# A nanobody against a bacterial thiol reductase

An aspartate stands out at one edge of this site, a negative charge beside a mostly helical surface rich in alanine. The target is a bacterial glutathione-dependent thiol reductase, and the binder is a nanobody. Every structure here is computed, and every effect on binding is inferred from those models, with nothing measured.

Target sequence: MKPITIYGIPNCDTMKKARSWLEAHGVDYAFHDYKKAGIDAEGLAAWSKKVGWETLLNRAGTTFRKLADSDKQDLNEAKAIALMVAQPSLIKRPVLEIGGGKLLVGFKPETYATALPG

Starting nanobody: QVQLVESGGGLVQAGGSLRLSCAASGFTFSSNFFYWYRQAPGKEREWVAAINPDSSLIRYADSVKGRFTISRDNAKNTVYLQMNSLKPEDTAVYYCNVIDIRGDGSFKTYWGQGTQVTVSA

The two are predicted to dock like this:
């Protein structure tokens, strides 16, 4: 059985909630820190194929708002991926990768409960 | 036909400096994001630095901030990585990487062959 992996940044409230939920429900998981290990375009493209680049890109935060207008105009998958590789804080967090190719973006307890055994 | 060719690697003592170059051809250089990655023996490849087309967005991995500088010369189709205050932990093969964004919104990624950097204690 492939290990369940949670991706994100360790000092984020939503990450803490998601990890606490997993631990409380007896789910074994690995943690991938975007800032230490990074993520590349091939990895993001695989995720985008599953959930769409719009789901992955965090446009609500200050990191996105501080981008130059030229970087924010005419967004598409290629440009979103280029931005997310350059600036991992633009990737929504957490991303939970489950066996069988299932990918969850963001944390909602009901979504985790439906997708995970137990 | 896209080509990325890294150069400038070598052996250097700790505390020394190297300047890596990535010469690019076969696509429109000035519209693309460029990245440097590195891979130490027995480790996964790690992101090092990124630069957008007009150099208004430049980012570094925490492990290299303050020591490394990415830059680009769009007239020469070349990306650089200036590496100062080198440490043995910086020993790795360094790769140049580009995301080639196409007019229809599709993209393709390309990697160079890599250049070896070895930092002796």
């Amino acid at each position: 059985m492939k290990p369940i992996t949670i991706y994100g940044i360790p000092n984020c409230d939503t990450m803490k909630k998601a990890r606490s939920w997993l631990e409380a429900h007896g789910v074994d998981y690995a943690f991938h820190d975007y800032k230490k290990a990074g993520i590349d375009a091939e990895g993001l493209a695989a995720w985008s194929k599953k959930v769409g680049w719009e789901t992955l890109l965090n446009r609500a935060g200050t990191t996105f708002r501080k981008l130059a207008d030229s970087d924010k105009q005419d967004l598409n998958e290629a440009k979103a991926i280029a931005l997310m590789v350059a600036q991992p804080s633009l990737i929504k967090r957490p991303v939970l990768e489950i066996g069988g190719g299932k990918l969850l973006v963001g944390f909602k307890p009901e979504t985790y409960a439906t997708a995970l055994p137990g | 036909q896209v080509q990325l060719v890294e150069s400038g690697g070598g052996l250097v003592q700790a505390g020394g400096s190297l300047r890596l170059s990535c010469a690019a051809s076969g696509f429109t250089f000035s519209s693309n994001f460029f990245y440097w990655y590195r891979q130490a023996p027995g480790k996964e490849r790690e992101w090092v630095a990124a630069i957008n087309p007009d150099s208004s967005l430049i980012r570094y991995a925490d492990s290299v901030k303050g020591r490394f500088t990415i830059s680009r010369d769009n007239a020469k189709n070349t990306v650089y990585l200036q590496m100062n205050s080198l440490k043995p932990e910086d020993t790795a093969v360094y790769y140049c990487n580009v995301i080639d964004i196409r007019g229809d919104g599709s993209f393709k990624t390309y990697w160079g062959q890599g250049t070896q950097v070895t930092v002796s204690a």

Numbering is sequential along each chain and follows no antibody scheme. At the start, the binder's CDR2 loop reaches that aspartate, target D71, while CDR1 and CDR3 lie over the helix spanning target E77 to A86. Each round tests swaps in the binder against the working design, the best version so far.

## Round 1: N52->H

Binder N52, in CDR2, hydrogen-bonds to target D71. Does N52->H leave binding intact?

Result: Yes, predicted binding is essentially untouched, and N52 stays. Histidine keeps the hydrogen bond and rests against D71, so it probably does much the same job.

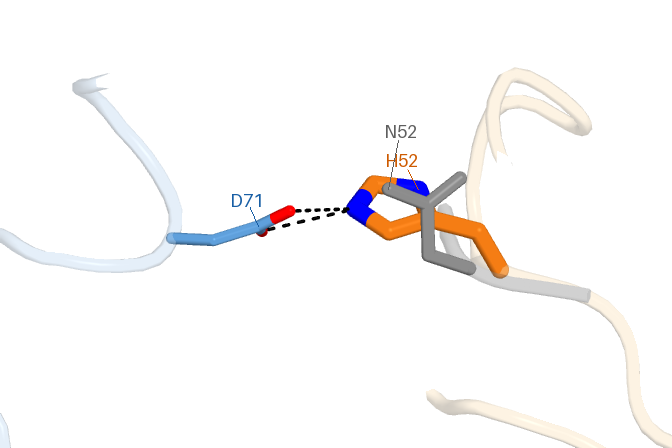
N52->H beside target D71, with the old side chain gray, the new one orange and target residues blue. In every panel, a dashed line is a polar contact in that particular model; only those that persist from model to model count as bonds in the text.

## Round 2: K108->R

Binder K108, in CDR3, has no steady contact with the target. Does K108->R cost us anything in binding?

Result: No predicted cost or gain, so K108 stays. Arginine finds no steady partner either, and exchanging positive charges away from the interface plausibly matters little.

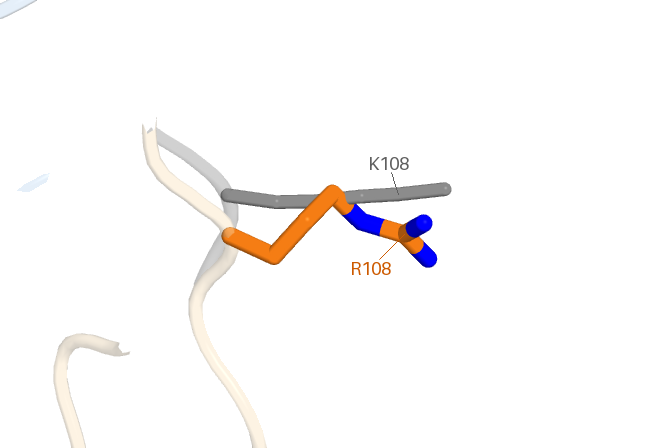
K108->R, with no target residue close enough to draw.

## Round 3: S106->T + T109->S

In CDR3, S106 grazes target A78, while T109 lies against target E42 and hydrogen-bonds to it. With both swaps, does the binder hold on any differently?

Result: Not really; the predicted hold is the same, and neither swap is kept. T106 still only grazes A78. S109 loses the packing but keeps the hydrogen bond, suggesting that threonine's methyl group is dispensable.

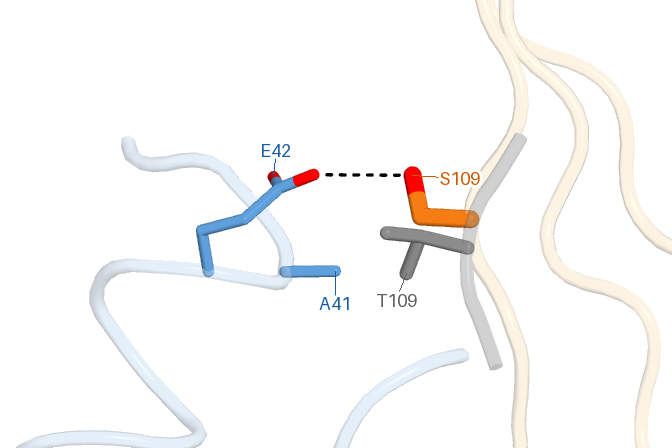
T109->S beside target A41 and E42.

## Round 4: D54->Y + F107->S

Binder D54, in CDR2, brushes target S70, and F107, in CDR3, covers target E77, A78 and I81. What is this pair likely to do to binding?

Result: Likely diminish it, so both swaps are dropped. The model cannot place the variant reliably. Serine may leave a greasy patch uncovered, or tyrosine may crowd the CDR2 edge; this round cannot separate the two.

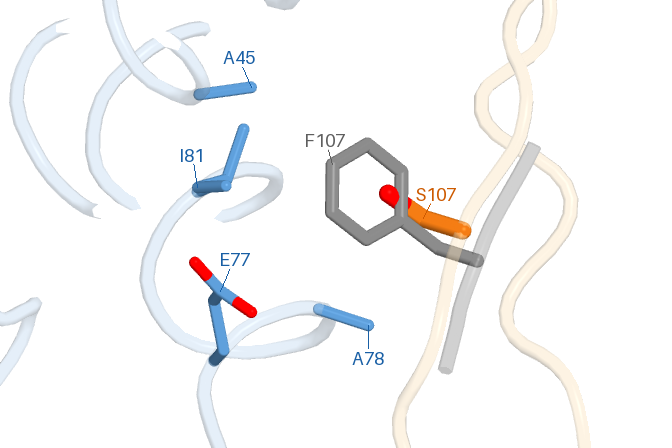
F107->S beside target A45, E77, A78 and I81.

## Round 5: S56->Y

Binder S56, in CDR2, lightly touches target A68 and D71. Does S56->Y weaken or strengthen the association?

Result: It weakens the predicted association and is dropped. Tyrosine settles against A68, and binder L57 and R59 gain contact with target A86, so the contacts alone do not explain the loss. A bulky ring may simply fit poorly near D71.

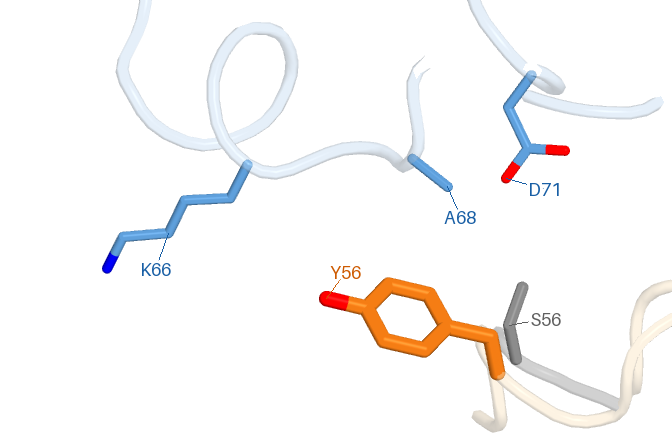
S56->Y beside target K66, A68 and D71.

## Round 6: S106->N

Binder S106 makes only glancing contact with target A78. Does S106->N leave binding intact?

Result: Yes, modelled binding is essentially unchanged, and serine stays. Asparagine skims A78 in the same way, apparently with nothing for its amide to grip.

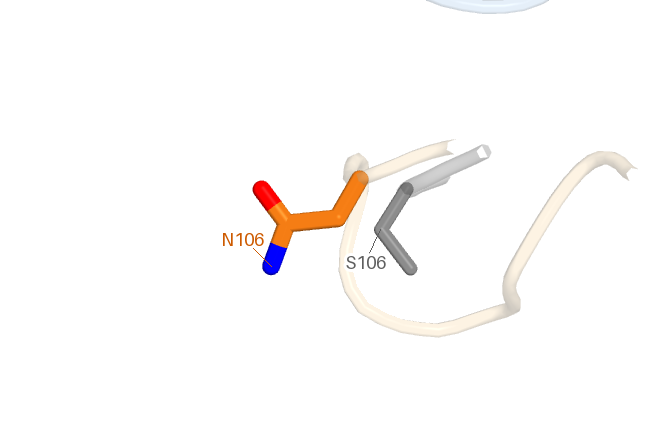
S106->N, with no target residue close enough to draw.

## Round 7: N52->S

Binder N52 still hydrogen-bonds to target D71. Does shortening it with N52->S cost us anything?

Result: No, it gains predicted binding and joins the working design. Serine only brushes D71 in this model, so its own contacts do not explain the gain. A smaller side chain may let the loop settle better: with S52 in place, binder S56 hydrogen-bonds to D71 and D54 to target S70.

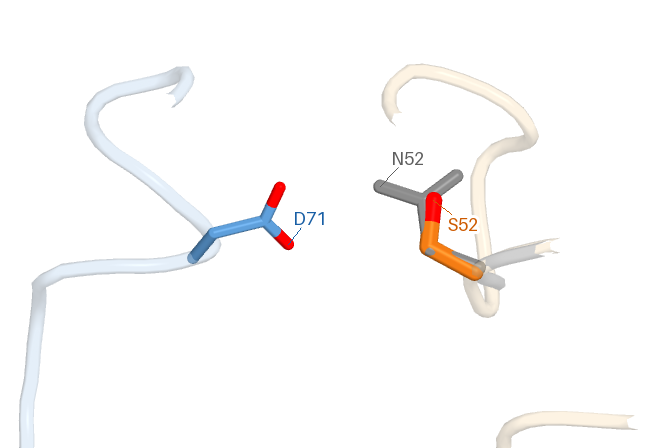
N52->S beside target D71.

## Round 8: S106->D

Binder S106 sits at the fringe of target A78. If we swap in S106->D, does the binder hold on any differently?

Result: Not really; the predicted hold is as before, and S106 stays. Aspartate makes no steady target contact. Like threonine and asparagine here, it probably faces mostly solvent.

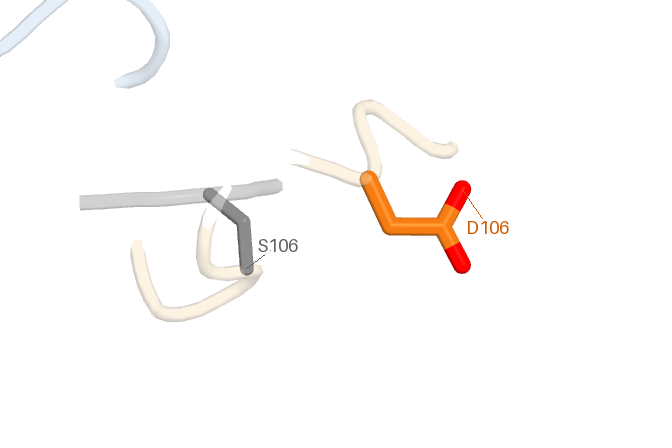
S106->D, with the old binder laid onto the new pose and no target residue close enough to draw.

## Round 9: F33->S

Binder F33, in CDR1, rests on target A82 and L83. What is F33->S likely to do to binding?

Result: Likely nothing overall, and F33 stays. The pose shifts, however: serine meets target A78 and hydrogen-bonds to its backbone. Binder Y35 and A50 leave target A86, while Y35 gains target A41 and binder W47 gains target V85. The rearrangement may compensate for the missing ring.

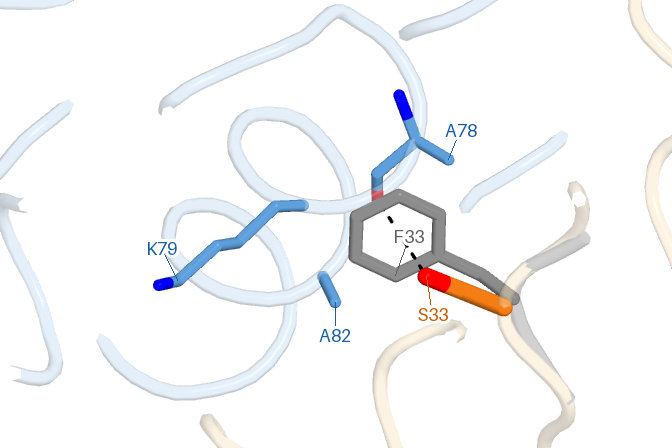
F33->S beside target A78, K79 and A82, with the old binder laid onto the new pose.

## Round 10: I101->K

Binder I101, in CDR3, lies against target A78 and K79. Does I101->K weaken or strengthen the association?

Result: It greatly weakens the predicted association and is dropped. No dependable pose emerges. Lysine probably brings a positive charge too near target K79 while giving up isoleucine's compact, nonpolar surface.

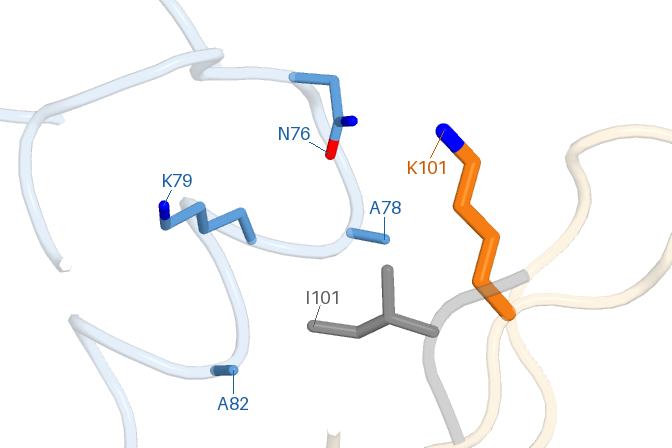
I101->K near target N76, A78, K79 and A82, with the variant laid onto the earlier pose.

## Round 11: F33->L + S56->R + L57->R

Binder F33 contacts target A82 and L83. In CDR2, S56 hydrogen-bonds to target D71 and L57 leans on target L67. Do these swaps leave binding intact?

Result: No, they severely impair predicted binding, and none is kept. The variant has no reliable placement. The arginines may be too long and charged for this edge, even with D71 nearby, but no single swap can be blamed from this round.

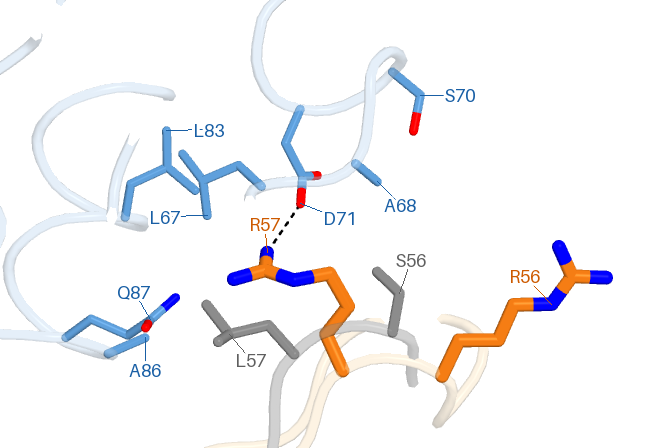
S56->R + L57->R near target L67, A68, D71 and Q87.

## Round 12: Y35->Q + A50->P

Binder Y35 hydrogen-bonds to the backbone of target A82 and covers target V85 and A86. Binder A50 also meets A86. Does this pair cost us anything?

Result: No cost; predicted binding holds, though neither swap is kept. Q35 retains only V85, and P50 still meets A86. New contacts from binder Y37 and W47 to target residues 37 to 39 may offset the lost hydrogen bond.

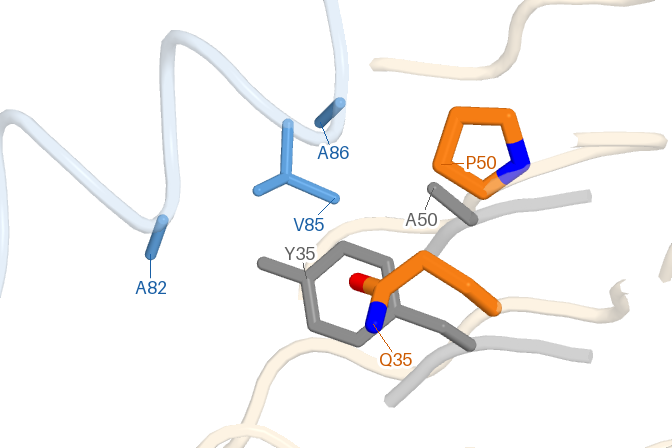
Y35->Q + A50->P beside target A82, V85 and A86.

## Round 13: P53->T + D54->S

In CDR2, P53 has no steady target contact. D54 hydrogen-bonds to target S70 but sits near the like charge of target D71. With both swaps, does the binder hold on any differently?

Result: Yes, it is predicted to hold on better, and both enter the working design. T53 has no steady partner, while S54 keeps the bond to S70 without the negative charge. Relief of repulsion is a plausible reason, though neither swap is tested alone. Binder R59 also gains target P88, and I101 gains target A82.

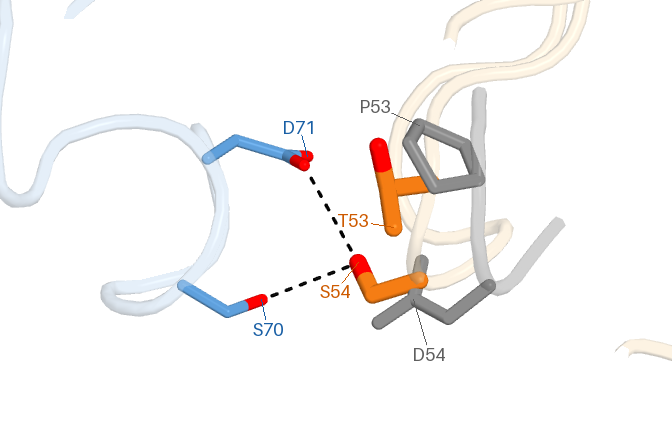
P53->T + D54->S beside target S70 and D71.

## Round 14: S54->T + S56->M

Binder S54 hydrogen-bonds to target S70, and S56 to target D71. What is this pair likely to do to binding?

Result: Likely diminish it, so the serines stay. T54 loses steady contact, and M56 lies against target A68 instead of bonding to D71. Nonpolar contact seems a poor exchange for these hydrogen bonds, although each swap's share is unknown.

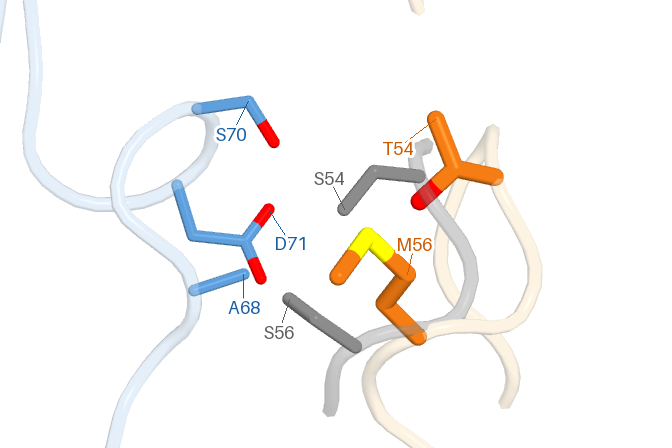
S54->T + S56->M beside target A68, S70 and D71.

## Round 15: G105->R

Binder G105, in CDR3, forms a backbone-to-backbone hydrogen bond with target A78. Does G105->R weaken or strengthen the association?

Result: Neither, in the prediction, so glycine stays. The bond disappears and arginine merely brushes target E77. Binder I101 trades contact with target A82 for a backbone hydrogen bond to target N76, which may balance the loss.

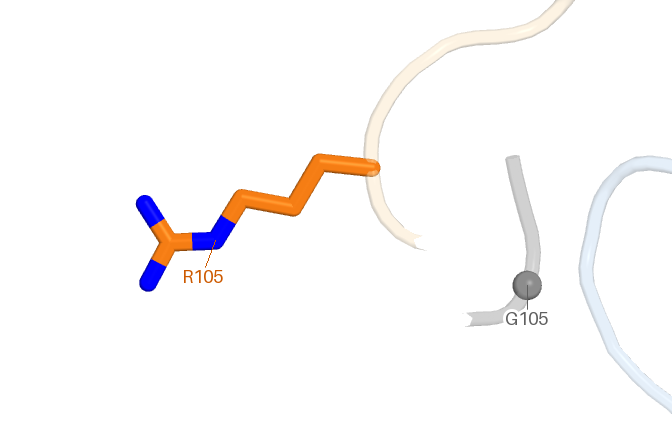
G105->R, with the old binder laid onto the new pose and no target residue close enough to draw.

## Round 16: G105->T

Binder G105 still has its backbone bond to target A78. Does G105->T leave binding intact?

Result: Yes, predicted binding is essentially untouched, and the swap is not kept. Threonine also loses the bond and only skims target E77, suggesting that the interface does not depend on that bond.

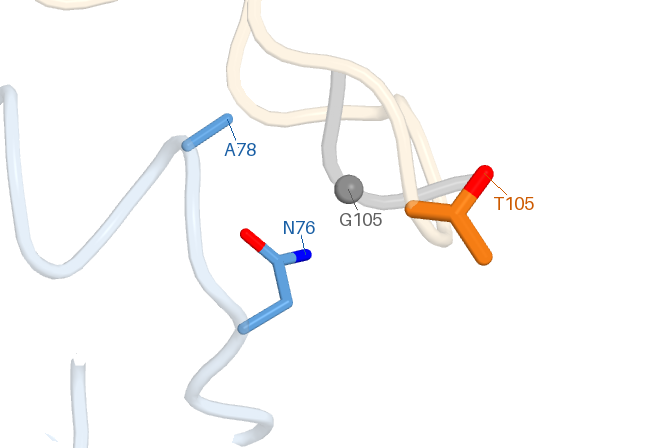
G105->T near target N76 and A78.

## Round 17: T53->P + G105->F + F107->V

Binder T53 has no steady target contact, G105 bonds to the backbone of target A78, and F107 covers target A41, A45, A78 and I81. Do these swaps cost us anything?

Result: No, they gain predicted binding, and all enter the working design. V107 fits against target A45, E77, A78 and I81, while F105 has no steady contact and the restored P53 grazes target D71. Binder S52 and the S54 backbone now engage D71, and F33 reaches target K79. Valine may let the whole binder seat more closely, but the credit belongs to the set.

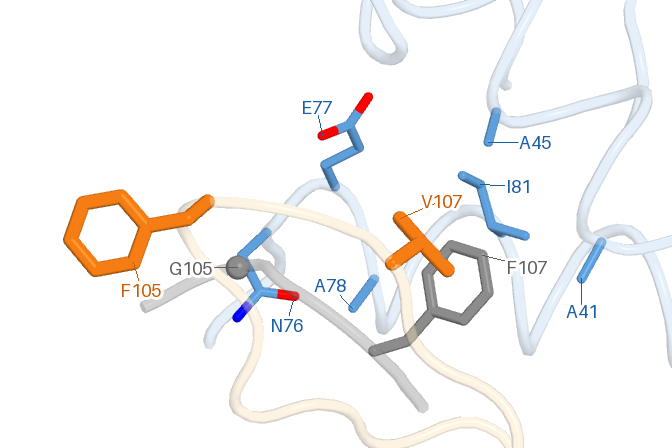
G105->F + F107->V near target A45, E77, A78 and I81.

## Round 18: L57->R

Binder L57 nestles against target L67 and Q87. If we swap in L57->R, does the binder hold on any differently?

Result: Yes, it loses much of its predicted hold, and L57 stays. The model finds no trustworthy pose. A charged group probably suits the greasy contact with L67 poorly, which could also account for round 11.

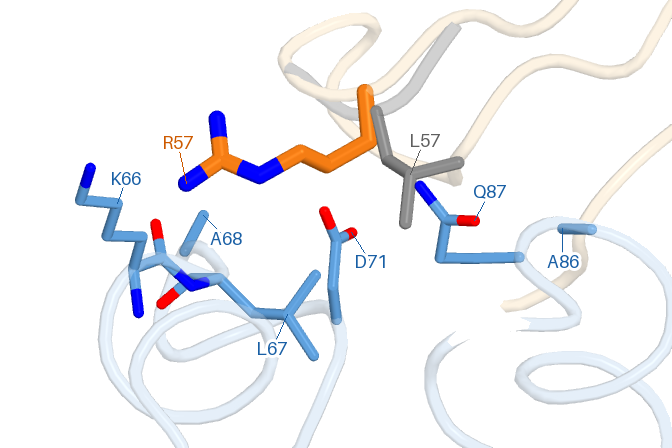
L57->R near target L67, D71 and Q87, with the variant laid onto the earlier pose.

## Round 19: F33->T + L57->I + D100->A

Binder F33 spans target K79, A82, L83 and A86, L57 meets target L67 and Q87, and D100, in CDR3, grazes target A78. What are these swaps likely to do to binding?

Result: Likely diminish it sharply, so none is kept. The complex cannot be modelled with confidence. Threonine covers less surface, isoleucine branches differently from leucine, and losing aspartate might reshape CDR3. Any of these could contribute.

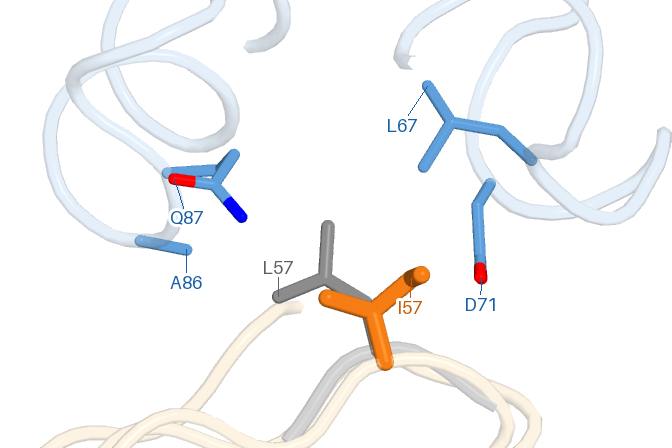
L57->I near target L67, A86 and Q87, with the variant laid onto the earlier pose.

## The final design

The best design overall comes from round 17 and carries N52->S + D54->S + G105->F + F107->V. It is predicted to bind far better than the starting nanobody, with a confidently modelled interface.

Final nanobody: QVQLVESGGGLVQAGGSLRLSCAASGFTFSSNFFYWYRQAPGKEREWVAAISPSSSLIRYADSVKGRFTISRDNAKNTVYLQMNSLKPEDTAVYYCNVIDIRGDFSVKTYWGQGTQVTVSA

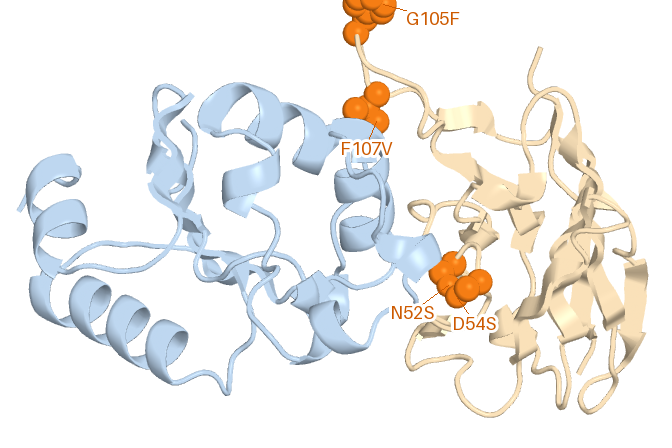
The whole final complex, with the target pale blue, the binder pale orange and side chains that differ from the start as orange spheres.

## What this target wants

Around target D71, the predictions favor small, neutral hydrogen-bond donors. Binder S52, S54 and S56 all bond to that aspartate in the final model.

Over the helices, they favor nonpolar cover. Binder I99 meets target A41, I81, A82 and V85, I101 meets target K79, and V107 lies over target A78 and I81. Binder F33, Y35 and A50 gather around target A86, although variants at these positions can break even when other contacts rearrange. Alongside them, binder L57 supplies a greasy contact with target L67, and R59 hydrogen-bonds to the backbone of target A86. Binder positions 105, 106 and 108 appear tolerant.

The predictions argue most clearly against lysine at binder position 101, arginine at 57 and bulk at 56. Less firmly, because the evidence comes from combined swaps, they disfavor a negative charge at 54 and a small polar side chain at 107.